Researcher: The target is a type II toxin-antitoxin system RelE/ParE family toxin from Bacteroidota: MRYKLIIQPEVFEDIQQGIDWYNSRQKGLGKRFFNAVQHEYKTLRVNPGFQVRYDEVKCLPVKKFPYMIHYYINEESKTVVIMGVINTYLNPSIWEKRTGKIN

The starting antibody Fv, numbered sequentially along each chain, is: VH: EVKLVESGGGLVQPGGSRKLSCAASGFDFDLYWMAWVRQAPGKGPEWVAFILGVSDQTYYADTVTGRFTISRENAKNTLYLEMSSLRSEDTAMYYCARGDFDKFLLRALDYWGQGTSVTVSS VL: DVVMTQTPLSLPVSLGDQASISCRSSQSVQKSKNKRLIHWYLQKPGQSPKLLIYKTSNRFSGVPDRFSGSGSGTDFTLKISRVEAEDLGVYFCSQQREFRATFGGGTKLEIK

In silico complex, binder last:
């Protein structure tokens, strides 16, 4: 694995909310959601792409779920920082508060 | 089924070091949080450390911070606890345990190994 | 840190009795999302703890329905409606907060 992966504290709540919601819809679906996010983390450790701007926030879709992983790359430390796992249809203002923390 | 087997315990002098191992089988190891929990004779369990599956992020009890290091080798399905600067208070049975899929708040430790004993005595 | 206090320390029972074990936390274990983070474990002599109840009231796989958990805030209870021989041992409650877990000191359920 080439990149270190750091998960910001707010992301744990993002994932837990998704797990709880999908479990309320169908038994076992929360585990499928969780596994899908973990698969995307593995992809990001190997090939997160390239940081064009210092403050760029990148997105990666979670396959089979309407969620996006929001992250940035610290090239100096070879670290991918996960900033959010956000439902595609949520209000952008929640996201804007988190992106302010990069700076 | 789910199986966790700890090893590496034994007698050690104060100030000494020891490395514990936990062999895991029966589940997708790298998807689960893993923990070390210890239990002194006649006392309740005490959480020691745990580690996330993919991110390698680690968390420690205040009683062991700076002295213990949790790590994992996902390719070998093995969890480790490196202990240094050991004290008599570290004498306990050390258990390897698995977090359930609600890993983000450490909601429960659903499977535990049989434990390995560490005795710190001069 | 959150301190978990269990009462009683020892609970002698006859088989078939109802048993009730209390666990009190020094701080509330509820979060803004109404998650309850109290778990219950049973440890038999010479064995490791086994999960019984998670998130205050949910029975783990294979746990009989004579076990029930309840509580909120700082006060939590494990009840056994009809004690059987396999229920004997030491019961531990636990909580998790911000990746810091603490356990109670235990309640020994024994025949008397």
């Amino acid at each position: 694995m080439r990149y270190k992966l750091i998960i910001q504290p707010e992301v744990f709540e993002d994932i837990q909310q998704g797990i709880d919601w999908y479990n309320s819809r169908q038994k076992g679906l929360g585990k499928r959601f969780f596994n899908a996010v973990q698969h995307e983390y593995k992809t990001l450790r190997v090939n997160p792409g390239f940081q064009v701007r210092y403050d760029e926030v990148k997105c990666l879709p979670v396959k089979k779920f309407p969620y996006m992983i929001h992250y940035y790359i610290n090239e100096e430390s070879k670290t991918v920082v996960i900033m959010g796992v956000i439902n595609t249809y949520l209000n952008p203002s929640i996201w804007e508060k988190r992106t302010g923390k990069i700076n | 089924e789910v199986k966790l087997v700890e090893s590496g315990g034994g007698l050690v002098q104060p100030g000494g070091s020891r490395k514990l191992s936990c062999a895991a089988s029966g589940f997708d190891f790298d998807l689960y949080w893993m923990a070390w929990v210890r239990q002194a004779p006649g006392k309740g369990p005490e959480w020691v450390a745990f580690i996330l599956g993919v991110s390698d992020q680690t968390y420690y009890a205040d009683t062991v911070t700076g002295r213990f290091t949790i790590s994992r080798e996902n390719a070998k399905n093995t969890l480790y606890l490196e202990m240094s600067s050991l004290r008599s208070e570290d004498t306990a049975m050390y258990y390897c345990a698995r977090g359930d899929f609600d890993k983000f708040l450490l909601r429960a430790l659903d499977y535990w190994g049989q434990g390995t004993s560490v005795t710190v005595s001069s | 840190d959150v301190v978990m206090t269990q009462t009683p320390l020892s609970l002698p029972v006859s088989l078939g009795d109802q048993a009730s074990i209390s666990c009190r936390s020094s701080q509330s274990v509820q979060k803004s999302k109404n998650k309850r983070l109290i778990h219950w474990y049973l440890q038999k002599p010479g064995q490791s703890p086994k999960l019984l109840i998670y998130k205050t009231s949910n029975r783990f796989s294979g746990v009989p329905d004579r076990f029930s958990g309840s509580g909120s805030g700082t006060d939590f209870t494990l009840k056994i409606s009809r004690v059987e021989a396999e229920d004997l041992g030491v019961y531990f409650c636990s909580q998790q907060r911000e990746f810091r877990a603490t356990f109670g000191g235990g309640t020994k359920l024994e025949i008397k």

Modeller: All structures and binding outcomes here are computational estimates, and none has been measured.

Researcher: The first mutant is heavy-chain D102V. Asp102, in CDR-H3, only grazes the target's Gln16 and Ile19. What happens?

Modeller: Computed binding goes down, so the starting design remains the template. The mutant has no reliable placement on the target. Perhaps this site favors a polar side chain over a branched hydrophobic one.

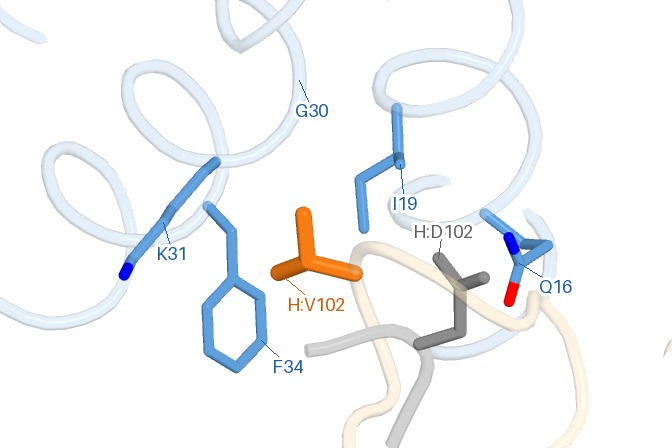
Heavy-chain D102V near target Gln16, Ile19 and Lys31, with the old side chain gray, the new one orange and target residues blue. In every panel, a dashed line is a polar contact in that particular model; the text goes by what most predictions agree on, which may be fewer bonds.

Researcher: What about heavy-chain S55R with L105I? Ser55, in CDR-H2, rests against target Leu5 and Ile7, while Leu105, in CDR-H3, brushes Glu13.

Modeller: Predicted affinity is much lower, and the binding mode is uncertain. A long, charged arginine may fit poorly against those hydrophobic strand residues, but either substitution could be responsible.

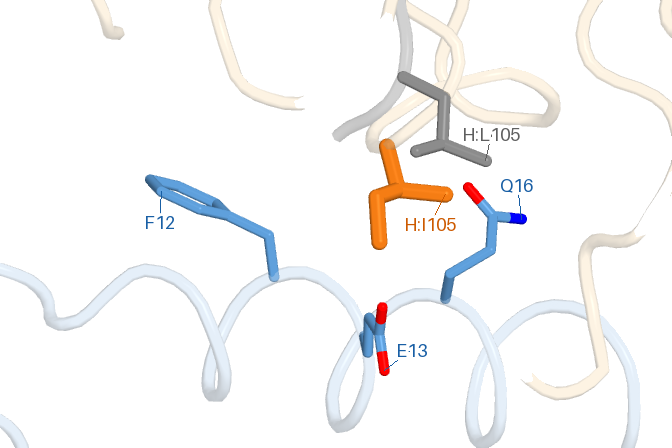
Heavy-chain L105I with target Phe12, Glu13 and Gln16.

Researcher: Next come heavy-chain D30V, D56Y and L105Y. Asp30, in CDR-H1, forms a salt bridge with target Lys42, Asp56 forms one with Arg45, and Leu105 lightly touches Glu13.

Modeller: This mutant underperforms badly in silico, with no dependable docked structure. Neither valine nor tyrosine can replace an aspartate's charge, which plausibly matters, though the effect of Tyr105 cannot be separated out.

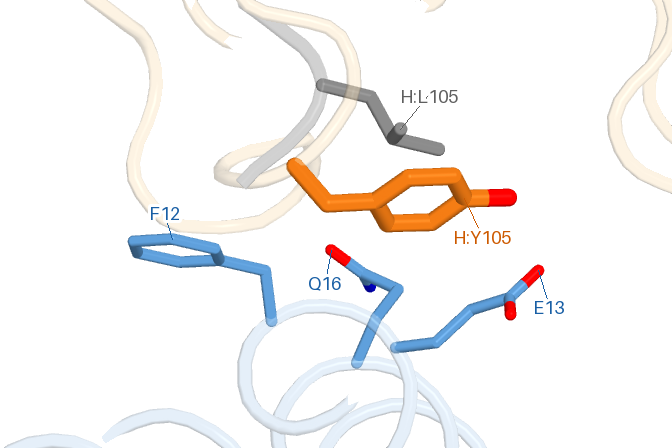
Heavy-chain L105Y beside target Phe12, Glu13 and Gln16.

Researcher: And heavy-chain S55P alone, at the serine lying against target Leu5 and Ile7?

Modeller: Computed binding is essentially unchanged, and the template stays. Proline keeps those contacts and adds target Tyr41. Heavy-chain Asp102 gains a backbone hydrogen bond to Gln16, but heavy-chain Asp30 loses its bridge to Lys42 and neighboring contacts lapse. Gains and losses may cancel.

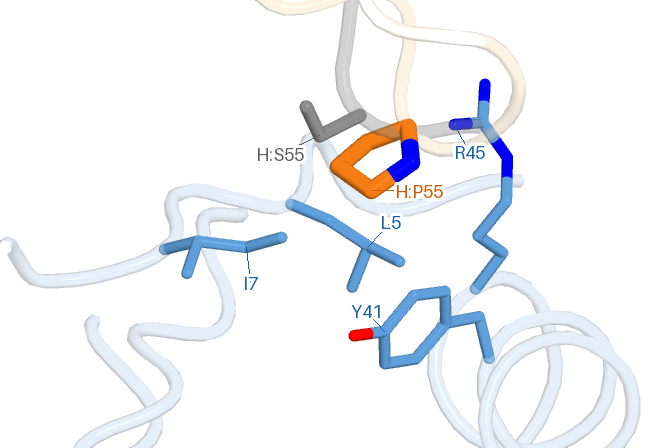
Heavy-chain S55P with target Leu5, Ile7 and Tyr41.

Researcher: How does heavy-chain D102E fare, given Asp102's faint contact with target Gln16 and Ile19?

Modeller: Predicted affinity is much higher, and this becomes the template. Glu102 lies against Ile19, hydrogen-bonds through its backbone to Gln16, and makes a hydrogen bond to the backbone of target Lys31. Heavy-chain Asp28 gains a salt bridge to Lys31, and heavy-chain Asp30 a backbone hydrogen bond to Gln38. The extra methylene probably gives the same charge a more useful reach.

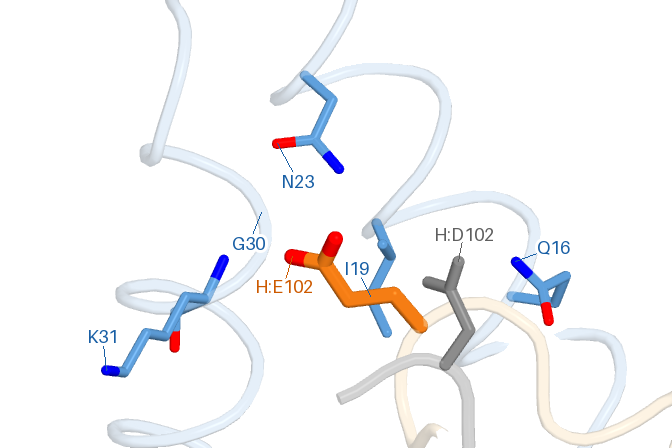
Heavy-chain D102E among target Gln16, Ile19, Asn23 and Lys31.

Researcher: Now take heavy-chain L31Y and D56E with light-chain K35Q. Leu31 sits against target Lys31, Phe34 and Asn35. Asp56 contacts Lys4, hydrogen-bonds to Leu5's backbone and pairs with Arg45. Lys35 has no stable partner.

Modeller: Computed binding drops sharply. The antibody shifts, with Tyr31 meeting Asn35 and Lys42, Glu56 keeping only the Arg45 bridge, and Gln35 hydrogen-bonding to target Asp20. The recently gained bonds from heavy-chain Asp28 and Asp30 disappear. The new contacts apparently fail to compensate.

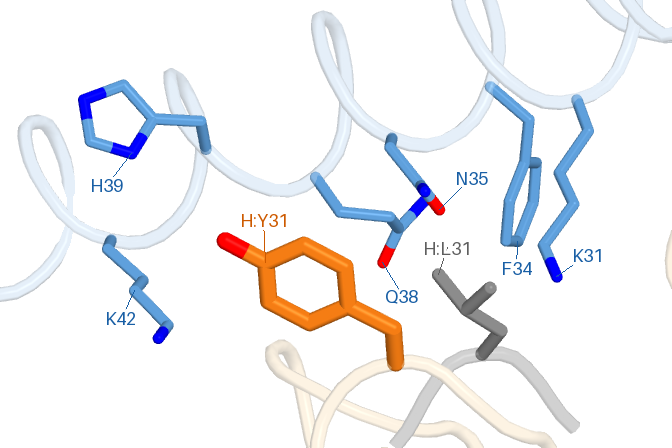
Heavy-chain L31Y with target Lys31, Phe34, Asn35 and Lys42.

Researcher: What does heavy-chain L31Y do by itself, replacing the leucine against target Lys31, Phe34 and Asn35?

Modeller: It also underperforms by a wide margin in silico. Tyrosine contacts Asn35, Gln38 and Lys42, further along the helix, and the same Asp28 and Asp30 bonds vanish. In this template, the larger ring seems to unsettle CDR-H1.

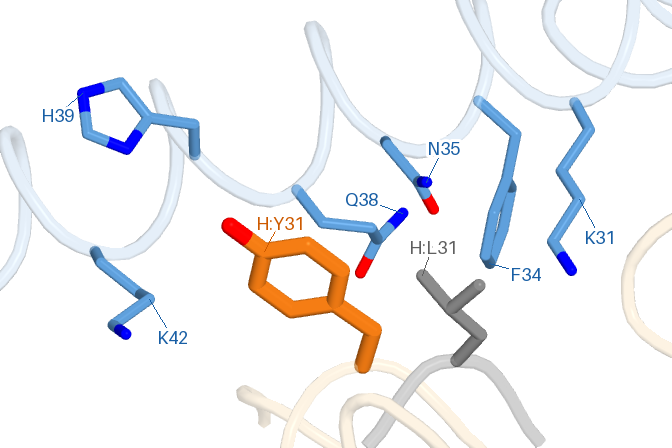
Heavy-chain L31Y beside target Asn35, Gln38 and Lys42.

Researcher: Consider heavy-chain S55F, D56Y and L105S. Ser55 touches target Ile7 and hydrogen-bonds to Leu5's backbone, Asp56 engages Lys4, Leu5 and Arg45, and Leu105 now lies against Phe12, Glu13 and Gln16.

Modeller: Predicted affinity is far lower. Phe55 reaches Leu5, Ile7, Tyr41 and Ile82, Tyr56 touches only Tyr41, and Ser105 keeps Phe12 and Gln16 but loses Glu13. The salt bridges to Arg45 and Lys42 both go. Added hydrophobic contact probably cannot repay the lost polar bonds, although no substitution is isolated.

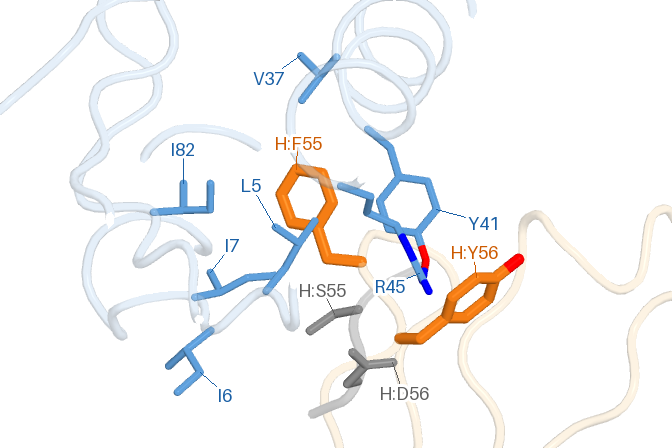
Heavy-chain S55F and D56Y with target Leu5, Ile7, Tyr41 and Arg45.

Researcher: What about heavy-chain L52W with S55E? Leu52, in CDR-H2, contacts target Phe12, and Ser55 contacts Ile7 and the Leu5 backbone.

Modeller: Computed binding goes down steeply. Trp52 spreads across Phe12, Ile15 and Phe34, but Glu55 merely skims Arg2 and Arg45. Heavy-chain Val54 and Asp56 lose backbone hydrogen bonds to Arg45 and Leu5, respectively. Bulk at 52 or charge at 55 may pull the loop out of position.

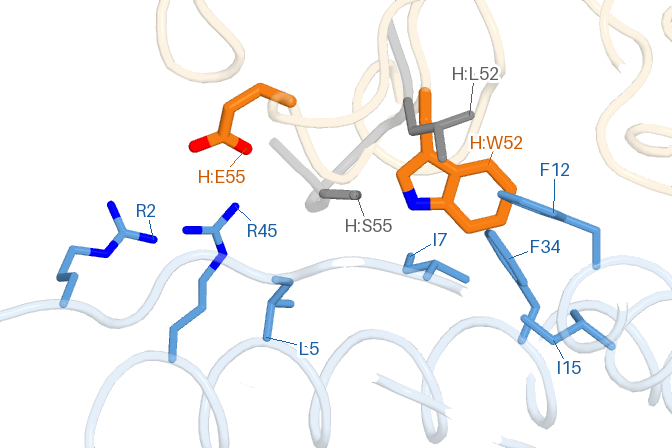
Heavy-chain L52W and S55E with target Leu5, Phe12, Ile15 and Phe34.

Researcher: The next mutant combines heavy-chain D28K, Q57L and E102Y. Asp28 pairs with target Lys31, Gln57 touches Ile6 and Ile7 and hydrogen-bonds to Ile7's backbone, and Glu102 engages Gln16, Ile19 and Lys31.

Modeller: It underperforms heavily in silico, and no trustworthy complex emerges. Lys28 could repel the target's lysine, Leu57 cannot form side-chain hydrogen bonds, and Tyr102 gives up the carboxylate. Any of these might contribute.

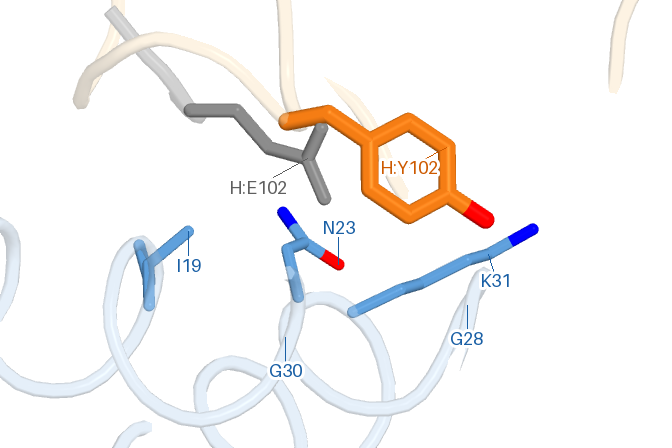
Heavy-chain E102Y near target Ile19, Asn23 and Lys31.

Researcher: And heavy-chain L31W, where leucine meets target Lys31, Phe34 and Asn35?

Modeller: Predicted affinity is markedly lower. Tryptophan contacts Asn35, Gln38 and His39, with a backbone hydrogen bond to Gln38. As with tyrosine, the heavy-chain Asp28 bridge to Lys31 and Asp30 bond to Gln38 are lost, suggesting that a large ring disrupts this arrangement.

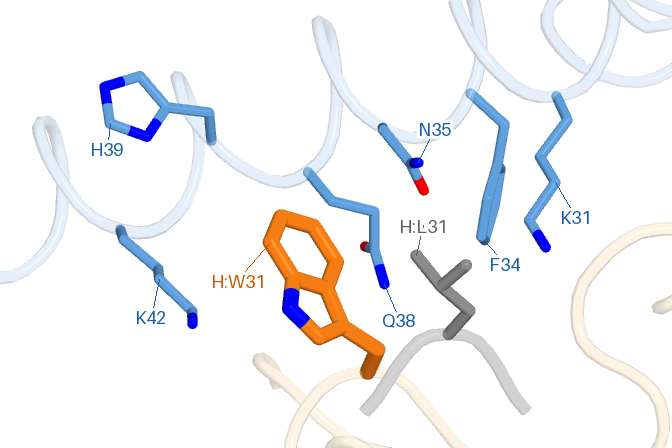
Heavy-chain L31W with target Asn35, Gln38 and His39.

Researcher: How about heavy-chain F101V, K103A and F104Y, all in CDR-H3? Phe101 lies against target Lys31 and Phe34, and Lys103 grazes Gln16. Phe104 contacts Phe12 and makes a backbone hydrogen bond to Gln16.

Modeller: This mutant outperforms the template in silico and replaces it. Val101 and Ala103 keep their predecessors' contacts, while Tyr104 adds Ile15 and Phe34. Light-chain Lys55 gains a salt bridge to target Asp20, although the Asp28 bridge and the Asp30 bond to Gln38 go. Smaller neighbors may let the ring settle between the helices, but the credit belongs to the combination.

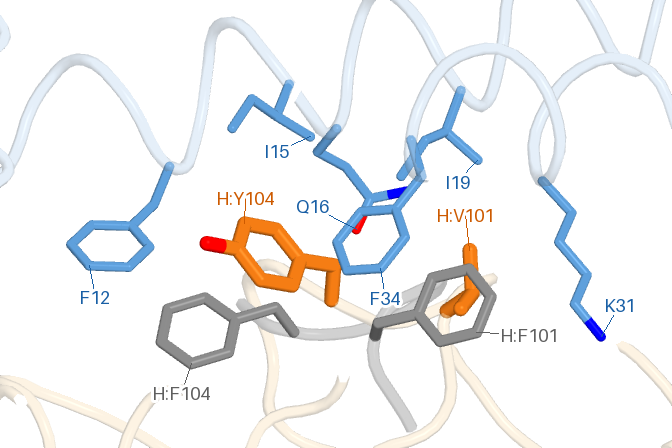
Heavy-chain F104Y and F101V with target Phe12, Ile15, Lys31 and Phe34.

Researcher: Then there are heavy-chain D30E and Y104F with light-chain K55T. Asp30 pairs with target Lys42, Tyr104 engages Phe12, Ile15, Gln16 and Phe34, and Lys55, in CDR-L2, pairs with Asp20.

Modeller: Computed binding goes down. Glu30 preserves its salt bridge and Phe104 retains the tyrosine's contacts, whereas Thr55 has no lasting partner. Losing the bridge to Asp20 is the likeliest cause, though it is not tested alone.

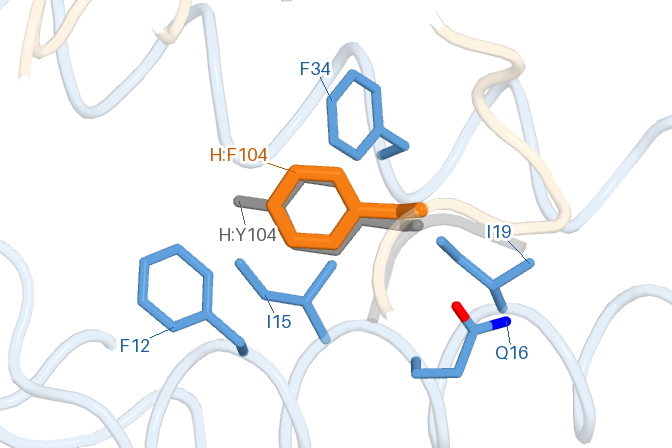
Heavy-chain Y104F among target Phe12, Ile15, Gln16 and Phe34.

Researcher: What happens with heavy-chain S55P plus light-chain F99Y? Ser55 rests on target Leu5 and Ile7, and Phe99, in CDR-L3, on Pro9 and Phe12.

Modeller: Predicted affinity is lower. Pro55 again adds Tyr41, and Tyr99 keeps the same partners. Heavy-chain Val54 gains a backbone hydrogen bond to Gln38 but loses its hold on Tyr41 and Arg45. Proline was neutral in an earlier template, so the cost could come from the new hydroxyl or from proline's changed surroundings.

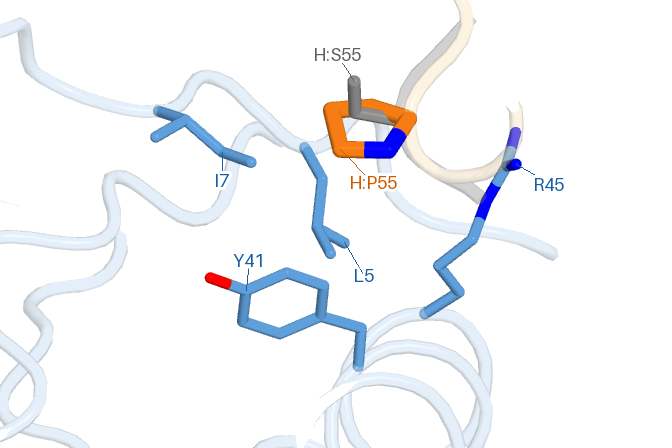
Heavy-chain S55P beside target Leu5, Ile7, Tyr41 and Arg45.

Researcher: Next are heavy-chain D100N and R107K. Neither CDR-H3 residue has a persistent target contact.

Modeller: Computed binding goes up, making this the template. Asn100 still has no stable contact, and Lys107 only brushes target Phe12. The contacts do not explain the gain, though an effect on loop shape is possible.

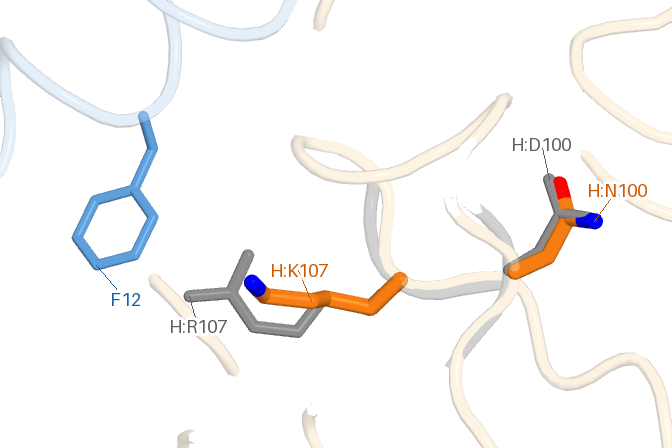
Heavy-chain R107K and D100N with target Phe12.

Researcher: And heavy-chain L52V with light-chain E98N? Leu52 touches target Phe12, while Glu98 has no regular partner.

Modeller: Predicted affinity is about level, so the template is kept. Val52 still reaches Phe12, and Asn98 remains unengaged. Heavy-chain Leu31 gains a backbone hydrogen bond to Gln38 as heavy-chain Tyr32 loses a hydrogen bond to target Lys31. A smaller aliphatic residue appears sufficient at 52.

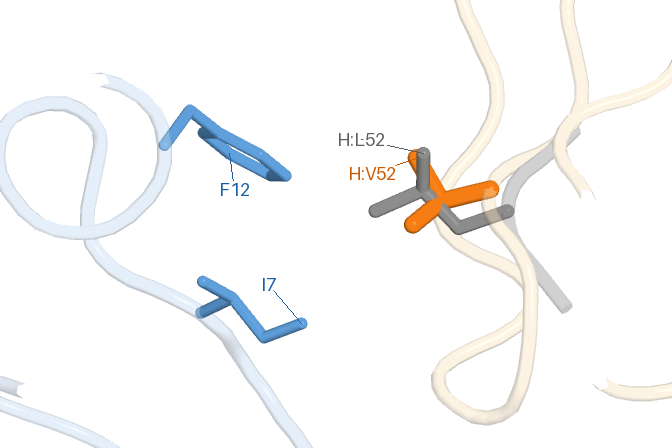
Heavy-chain L52V near target Ile7 and Phe12.

Researcher: What does heavy-chain L31Y do in this template, where Leu31 contacts target Asn35 and His39?

Modeller: Computed binding holds roughly steady, and leucine stays. Tyrosine keeps both contacts and adds Gln38 and Lys42. The Asp28 and Asp30 bonds it previously disrupted are already absent, which may explain why it is now tolerated.

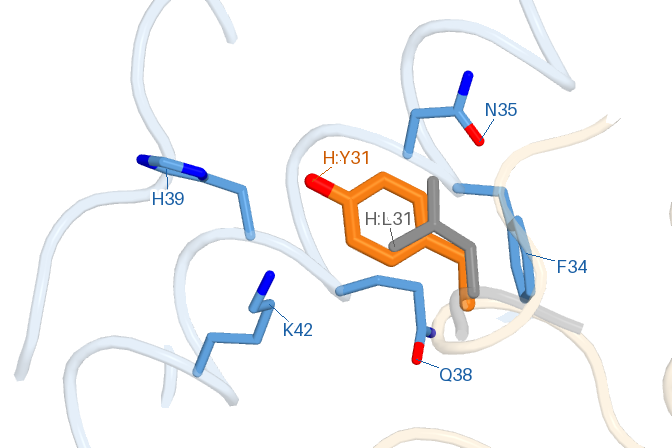
Heavy-chain L31Y with target Asn35, Gln38, His39 and Lys42.

Researcher: Which design is best overall?

Modeller: The one carrying heavy-chain D100N, F101V, D102E, K103A, F104Y and R107K. Its modelled interface is confident, and its predicted affinity is far higher than at the start: VH: EVKLVESGGGLVQPGGSRKLSCAASGFDFDLYWMAWVRQAPGKGPEWVAFILGVSDQTYYADTVTGRFTISRENAKNTLYLEMSSLRSEDTAMYYCARGNVEAYLLKALDYWGQGTSVTVSS VL: DVVMTQTPLSLPVSLGDQASISCRSSQSVQKSKNKRLIHWYLQKPGQSPKLLIYKTSNRFSGVPDRFSGSGSGTDFTLKISRVEAEDLGVYFCSQQREFRATFGGGTKLEIK

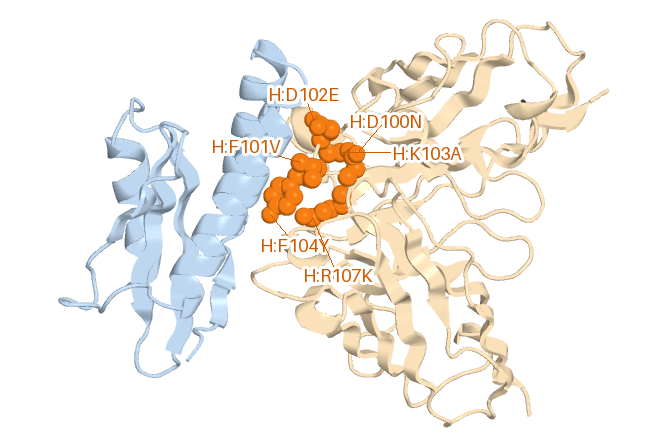
The final complex, with the target pale blue, the binder pale orange and side chains that differ from the start as orange spheres.

Researcher: What does this target want from a binder?

Modeller: The predictions favor hydrophobic cover for target Phe12, Ile15 and Phe34. An aromatic residue at heavy-chain 104 spans this patch, supported by aliphatic residues at heavy-chain 52, 101 and 105 and by light-chain Phe99.

Around it, they favor glutamate at heavy-chain 102, which ends up hydrogen-bonding to target Gln16 and Asn23, and complementary charges: heavy-chain Asp30 for Lys42, heavy-chain Asp56 for Arg45, and light-chain Lys55 for Asp20. Along the target's strand, they favor a small residue at heavy-chain 55, with Gln57 bonding to Ile7's backbone.

They disfavor valine at heavy-chain 102 and combinations that remove those charges or put bulky or charged residues at heavy-chain 55. Large rings at heavy-chain 31 are neutral at best. Extra contacts are a poor guide when existing polar bonds are lost to make them.